# Mutating a minibinder against a lipocalin-like domain

The surface covered by this binder is mostly loop, with a few strand residues, and it mixes hydrophobic, polar and charged side chains. It belongs to a lipocalin-like domain protein from Cloacibacterium. The binder is a 78-residue miniprotein that presents two helices to it.

Target sequence: MKLLKLILLVILFIGCRQDLDETNIIGTWKLSAQLMDPGDGSGKFLPVNSSRTVTFRNDGTYISNGSFCNMNIEANQNTDGNYIYSSTEKKLTPKCFTIGLLLPTVLSINIENGNLIISNYGCDEPCAQKFTKIKD

Starting binder: WDFEQLSYQEQLRLQRQQIQEYQRDMQQEERRYYRERRQSGPEERRQQEEVFRHSQAHRRRELRRMQQFLQQFRRRQQ

Folding the sequences together gives this model.
């Protein structure tokens, strides 16, 4: 009886360690808003009209109709790259040749209130893009 | 591919190329803004203007930072 209670407690803790649903990112997301702080702390997500999408696949790759090497809202270029979305690492790695201060482009990804947020912490002022899921 | 393992000339070329691409992005954003506003009503234009103003100001600051970094990079090699 006491051993059975210990086994049940361990099972519950194992379940809790899977709080992050790593499949929530899978699917197609459409760009809906952008934050580009102008330098005075007034940056906020502002709605944008764009056909840019990003599709995450379960093999750790993504595809998009726009580049993630510089933040923009254009849907003018088919691109691909890699991503990791797990409890320990949440990053998007576009295929960019541009480096420098300017280090290899690695973007932070997160899902907040059902929206995908892609942030570039390399920006001198805050910058991020918000996507809304359009297809599972 | 590690940027620091590249020769000085290759590092310089890549930094200049990055600045040029960023300038092209700014120009493309400007062309998009003027194109779209011609097709938009007053309320949409106000929103488009705020987005454009924020983005262009942000990009000008980033461009200045890139140019300053390149200038400092060249001075270290003289």
């Amino acid at each position: 009886m006491k051993l059975l209670k210990l086994i049940l407690l361990v099972i519950l803790f194992i379940g809790c360690r899977q709080d992050l649903d790593e499949t929530n990112i899978i699917g197609t997301w459409k760009l809906s808003a952008q934050l580009m702080d102008p330098g005075d702390g007034s940056g906020k997500f502002l709605p944008v009209n764009s056909s840019r999408t990003v599709t995450f696949r379960n093999d750790g790759t993504y595809i998009s109709n726009g580049s993630f090497c510089n933040m923009n809202i254009e849907a003018n270029q088919n691109t691909d790259g890699n991503y990791i979305y797990s409890s320990t690492e949440k990053k998007l790695t576009p295929k960019c040749f541009t480096i420098g201060l300017l280090l290899p482009t690695v973007l932070s990804i997160n899902i907040e209130n059902g929206n995908l947020i892609i942030s570039n912490y390399g920006c001198d002022e805050p910058c991020a893009q918000k996507f809304t899921k359009i297809k599972d | 591919w590690d940027f620091e393992q590249l020769s000085y000339q290759e590092q310089l070329r890549l930094q200049r190329q990055q600045i040029q691409e960023y300038q092209r992005d700014m120009q493309q954003e400007e062309r998009r803004y003027y194109r779209e506003r011609r097709q938009s009503g007053p309320e949409e234009r106000r929103q488009q203007e705020e987005v454009f103003r924020h983005s262009q100001a942000h990009r000008r600051r980033e461009l200045r930072r890139m140019q300053q970094f390149l200038q400092q990079f060249r001075r270290r090699q003289q």

All structures and outcomes here come from computation, and none from an assay. Each trial mutates the template, meaning the best binder so far, and is compared with it.

## Trial 1: A to W at position 57, R to W at positions 59 and 65

On binder helix 2, A57 rests against target P38. R59 contacts target M36 and hydrogen-bonds to the M71 backbone, while R65 meets target D124 and the G122 backbone.

Predicted binding, given these mutations, drops sharply. The model cannot place the variant reliably. Three bulky rings may crowd the interface, though none can be blamed individually.

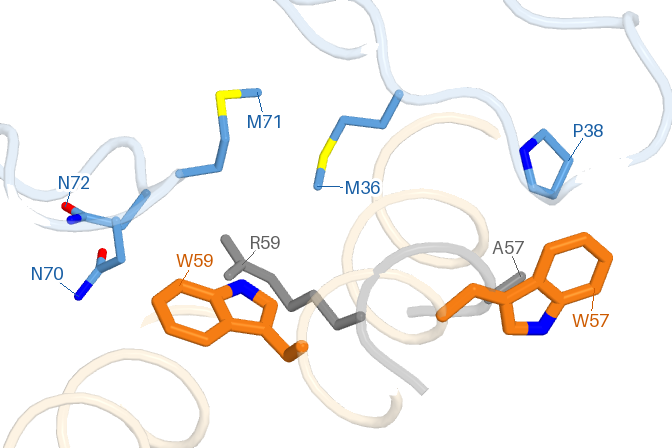
R to W at position 59 and A to W at position 57 near target M36, P38 and M71, with old side chains gray, new ones orange and target residues blue. In every panel, a dashed line is a polar contact in that particular model; the text goes by what most predictions agree on, which may be fewer bonds.

## Trial 2: D to Y at position 25, H to N at position 58, E to Y at position 62

Binder D25, on helix 1, hydrogen-bonds to target N70. On helix 2, H58 nestles among target M36, D37, C123 and E125 and bonds to the D37 backbone. E62 lies against target C123 and D124, bonding to the latter's backbone.

Computed against the template, the outcome is strongly negative for binding. No dependable pose emerges, perhaps because three hydrogen-bonding side chains change at once.

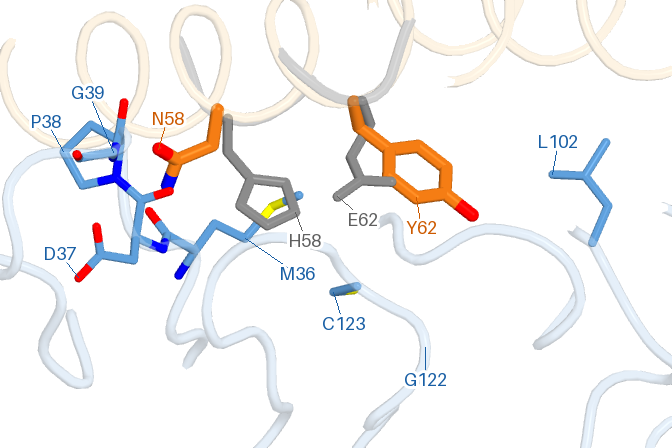
H to N at position 58 and E to Y at position 62, laid onto the earlier pose near target M36, D37 and C123.

## Trial 3: H to Q at position 58

Here only binder H58 changes, the residue that bridges the target's M36–D37 and C123–E125 stretches.

Predicted affinity after this mutation is greatly reduced, and the binder's placement becomes uncertain. Glutamine can also hydrogen-bond, so polarity alone seems insufficient. The site probably needs histidine's flat ring to combine close packing with a well-aimed bond.

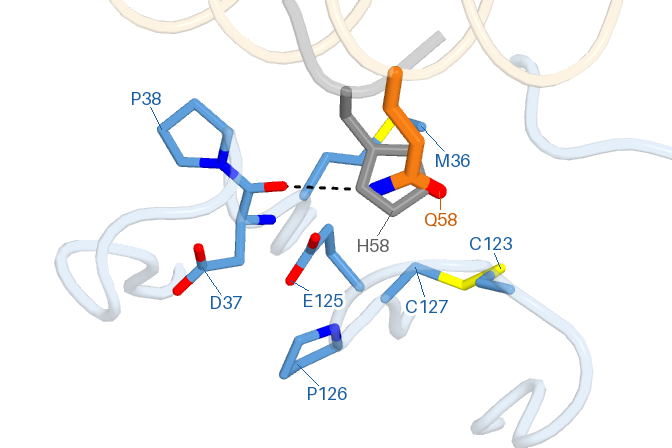
H to Q at position 58, with target M36, D37, C123 and E125.

## Trial 4: H to L at position 54, H to I at position 58, F to I at position 69

Along binder helix 2, H54 touches target P38 and S42, H58 holds its bridging site, and F69 touches target L101.

Introducing these mutations greatly decreases predicted affinity. Binder L54 keeps only target P38, and I69 moves to target I99. I58 retains target M36 and D37 but loses the hydrogen bond and the C123–E125 side. Binder E50 also loses its salt bridge to target K44. Given trial 3, removing H58 could explain much of the decline.

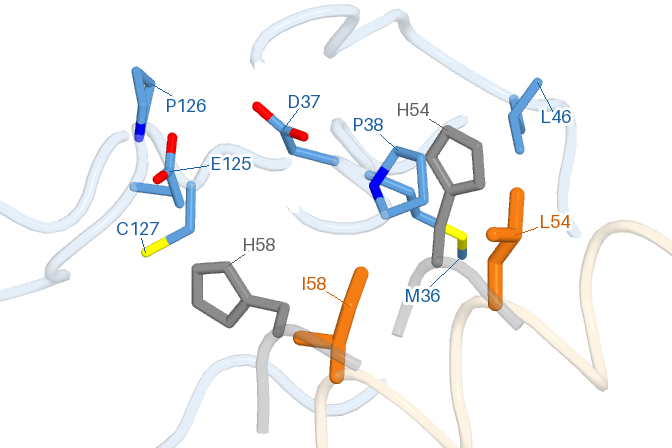
H to I at position 58 and H to L at position 54, with target M36, D37, P38 and E125.

## Trial 5: L to Y at position 14, S to A at position 40, E to R at position 62

Binder L14, on helix 1, leans on target F97. S40 sits in a loop without a lasting target contact, and E62 bonds to the target's D124 backbone.

These mutations have essentially no effect on predicted binding. Binder Y14 only grazes target F97, A40 stays free, and R62 and R65 both form salt bridges with target D124. The new charge pairs may offset lost packing and backbone bonds.

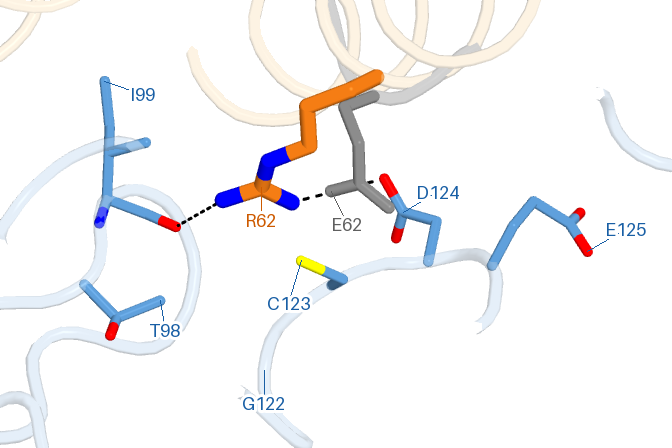
E to R at position 62, with target C123, D124 and E125.

## Trial 6: E to Q at position 21, E to D at position 50, R to I at position 59

Binder E21 brushes target N70. E50 pairs with target K44 and lies against L46, while R59 reaches target M36 and the M71 backbone.

With these mutations, predicted binding falls steeply, and no trustworthy pose remains. Aspartate may be too short for the salt bridge, and isoleucine's side chain cannot hydrogen-bond, but the trial does not separate these possibilities.

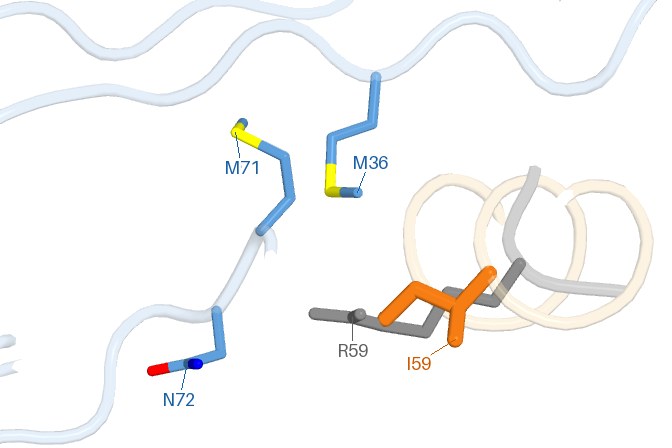
R to I at position 59, with target M36, M71 and N72.

## Trial 7: Q to I at position 48

Binder Q48, on helix 2, has no persistent contact with the target.

Computed against the template, this mutation is positive for binding, and the variant becomes the new template. I48 makes no persistent contact either. Elsewhere, binder Y22 trades target N70 for L103, M66 also reaches L103, and E62 leaves target C123. The contacts give no direct explanation, although isoleucine might alter how the helices sit together.

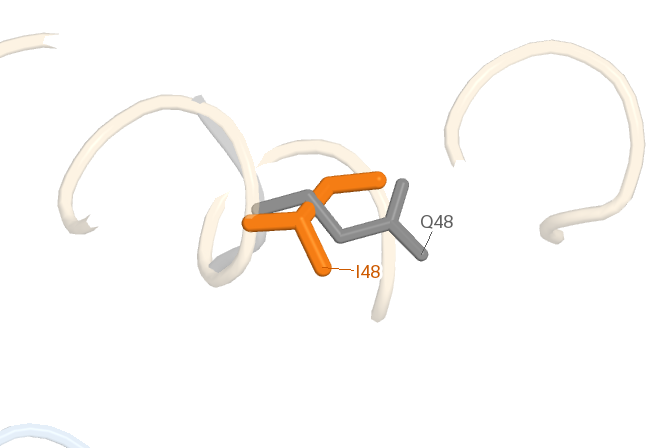
Q to I at position 48, with no target residue close enough to draw.

## Trial 8: R to K at position 65

In this template, binder R65 forms a salt bridge with target D124 and a hydrogen bond with the G122 backbone.

Predicted affinity after the mutation is about unchanged, so R65 stays. Lysine keeps the packing and salt bridge at target D124 but loses the backbone bond, which therefore looks dispensable.

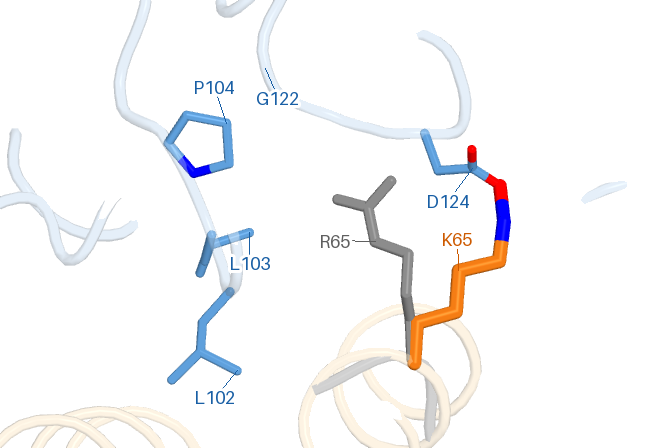
R to K at position 65, with target G122 and D124.

## Trial 9: W to M at position 1

W1, at the binder's N-terminus, makes no sustained target contact.

Introducing methionine leaves predicted affinity much the same, and the template is kept. M1 does not engage the target either, which likely explains the indifference.

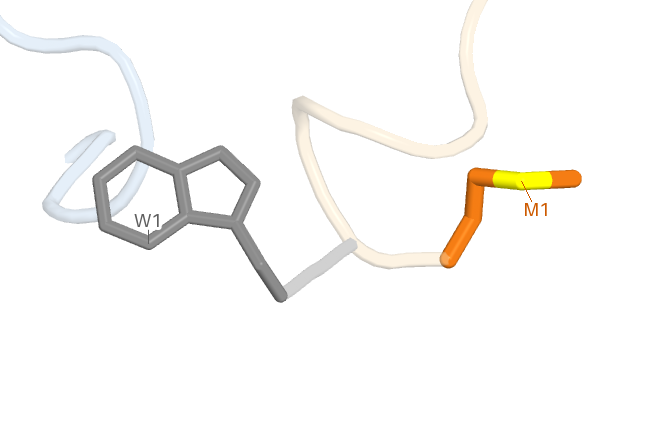
W to M at position 1, with the old binder laid onto the new pose and no target residue near enough to draw.

## Trial 10: Q to R at position 18, I to Q at position 19, R to V at position 61

On binder helix 1, Q18 touches target L102 and I19 has no regular partner. On helix 2, R61 lies against target G39 and forms a salt bridge with E125.

These mutations weaken predicted binding. Binder R18 hydrogen-bonds to target N70 and the C69 and F97 backbones, and Q19 skims target I99. V61 cannot form the salt bridge, and binder Y22 and M66 lose target L103. Those losses may outweigh the new hydrogen bonds.

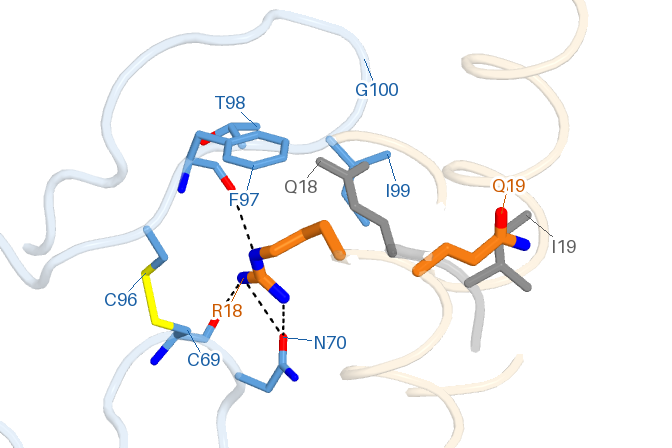
Q to R at position 18 and I to Q at position 19, with target C69, N70, F97 and I99.

## Trial 11: E to R at position 4, R to N at position 65, F to L at position 69

Binder E4, in the N-terminal loop, has no stable target contact. R65 engages target G122 and D124, and F69 now rests on target L102.

Predicted binding, given these mutations, rises, and all three enter the template. Binder R4 lies against target L102, L69 meets target I99, and N65 lets go of the target. Binder F3 and Q15 gain target F97 and Q11 gains L102, while Q18 and M66 lose L102. Better coverage of this hydrophobic loop may be the reason, though no single mutation can take the credit.

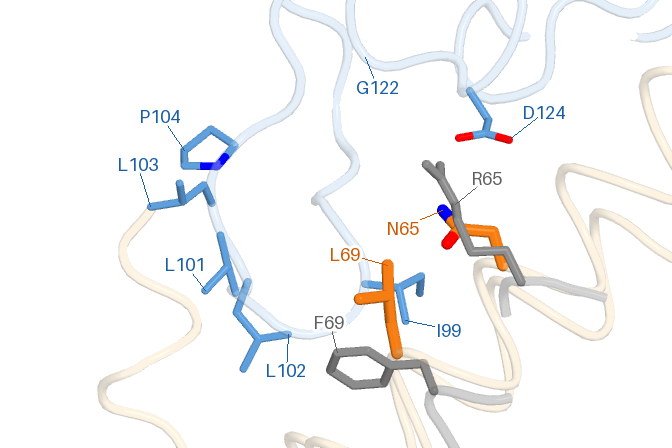
F to L at position 69 and R to N at position 65, with target I99, L102 and D124.

## Trial 12: F to P at position 3

Binder F3, in the N-terminal loop, sits against target F97.

Computed against the template, the outcome is flat for binding, so F3 remains. Proline keeps the contact, and binder R61 gains a salt bridge with target D124. A small nonpolar ring apparently serves as well as an aromatic one.

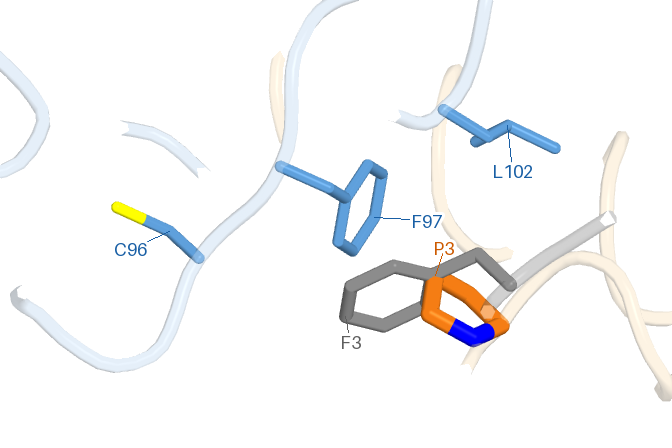
F to P at position 3, with target C96, F97 and L102.

## Trial 13: L to M at position 14, H to L at position 54, M to D at position 66

Binder L14 touches target F97, H54 touches target P38 and S42, and M66, on helix 2, touches target I99.

Predicted affinity after these mutations is reduced. Binder M14 keeps target F97, L54 meets target M36 and P38, and D66 stays beside target I99, where a charge is probably unwelcome. As in trial 4, which also carries L54, binder E50 loses target K44 and A57 loses P38. Either position 54 or 66 could be responsible.

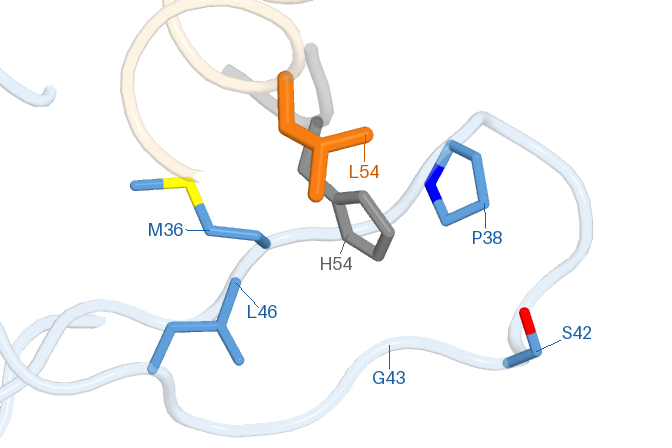
H to L at position 54, with target M36, P38 and S42.

## Trial 14: D to N at position 2, F to P at position 3, M to D at position 66

Binder D2 has no consistent target partner, F3 contacts target F97, and M66 contacts target I99.

Introducing these mutations sharply decreases predicted affinity. The pose shifts, and binder Q11 and Q15 lose target L102. N2 stays free, P3 keeps target F97, and D66 only brushes target T98. Since proline alone is neutral, aspartate beside the hydrophobic loop is the likeliest cause, though it is never tested alone.

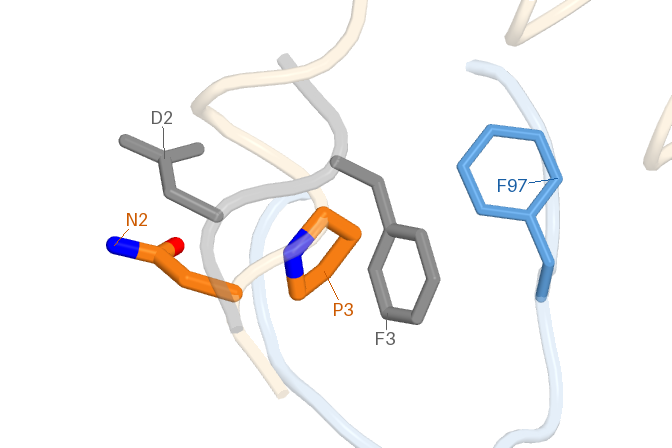
F to P at position 3 and D to N at position 2 near target F97, with the old binder laid onto the new pose.

## Trial 15: E to Q at position 62

Binder E62 lies against target C123 and D124 and hydrogen-bonds to the D124 backbone.

This mutation has no appreciable effect on predicted binding, and E62 stays. Glutamine preserves the backbone bond, and binder R61 gains a salt bridge with target D124. A negative charge seems unnecessary here, in keeping with trial 5.

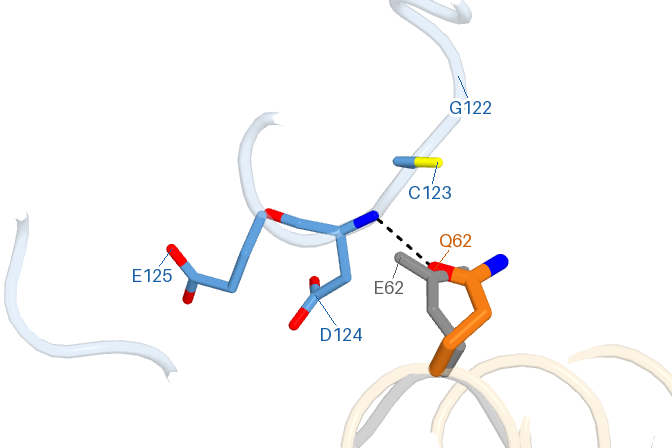
E to Q at position 62, with target C123 and D124.

## Trial 16: Y to Q at position 22, S to F at position 55, R to D at position 59

Binder Y22 rests against target N70, and S55 against target M36. R59 contacts target M36 and bonds to the N70 and M71 backbones.

Given these mutations, predicted binding drops heavily. Binder Q22 hardly reaches target N70, F55 spreads across target Q34, L35 and M36, and D59 disengages. The salt bridge from binder E50 to target K44 also disappears. Aspartate lacks arginine's reach and hydrogen-bond donors, a plausible cause, although position 59 never changes alone.

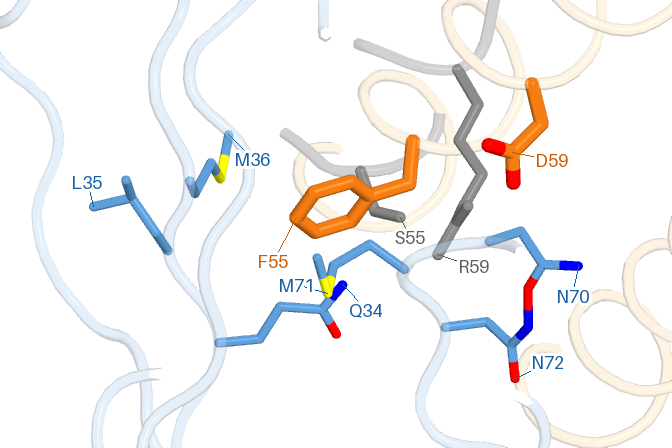
S to F at position 55 and R to D at position 59, with target Q34, M36, N70 and M71.

## The resulting design

The best design is the template from trial 11. It carries Q to I at position 48, E to R at position 4, R to N at position 65 and F to L at position 69. It is predicted to bind better than the starting binder, with a confidently modelled interface.

Final binder: WDFRQLSYQEQLRLQRQQIQEYQRDMQQEERRYYRERRQSGPEERRQIEEVFRHSQAHRRRELRNMQQLLQQFRRRQQ

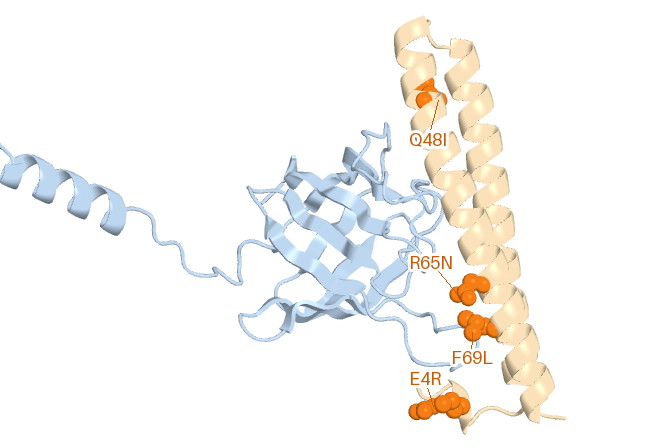
The whole final complex, with the target pale blue, the binder pale orange and side chains that differ from the start as orange spheres.

## What this target wants from a binder

Most clearly, the predictions favor histidine at binder position 58, between target M36 and C123 and bonded to the D37 backbone. Every variant replacing it fares far worse. On evidence from combined mutations only, they also favor R59 for the target's N70–M71 backbone, H54 and a small A57 beside target P38, and salt bridges from binder E50 to target K44 and from R61 to target E125.

At the target's hydrophobic F97, I99 and L102, the predictions favor nonpolar packing from binder positions 3, 14, 66 and 69, supported by R4, Q11 and Q15. Isoleucine at position 48 helps without contacting the target, while positions 1, 3, 62 and 65 tolerate some variety. The changes to avoid are replacing H58 or R59, putting aspartate at position 66, and loading helix 2 with several bulky rings at once.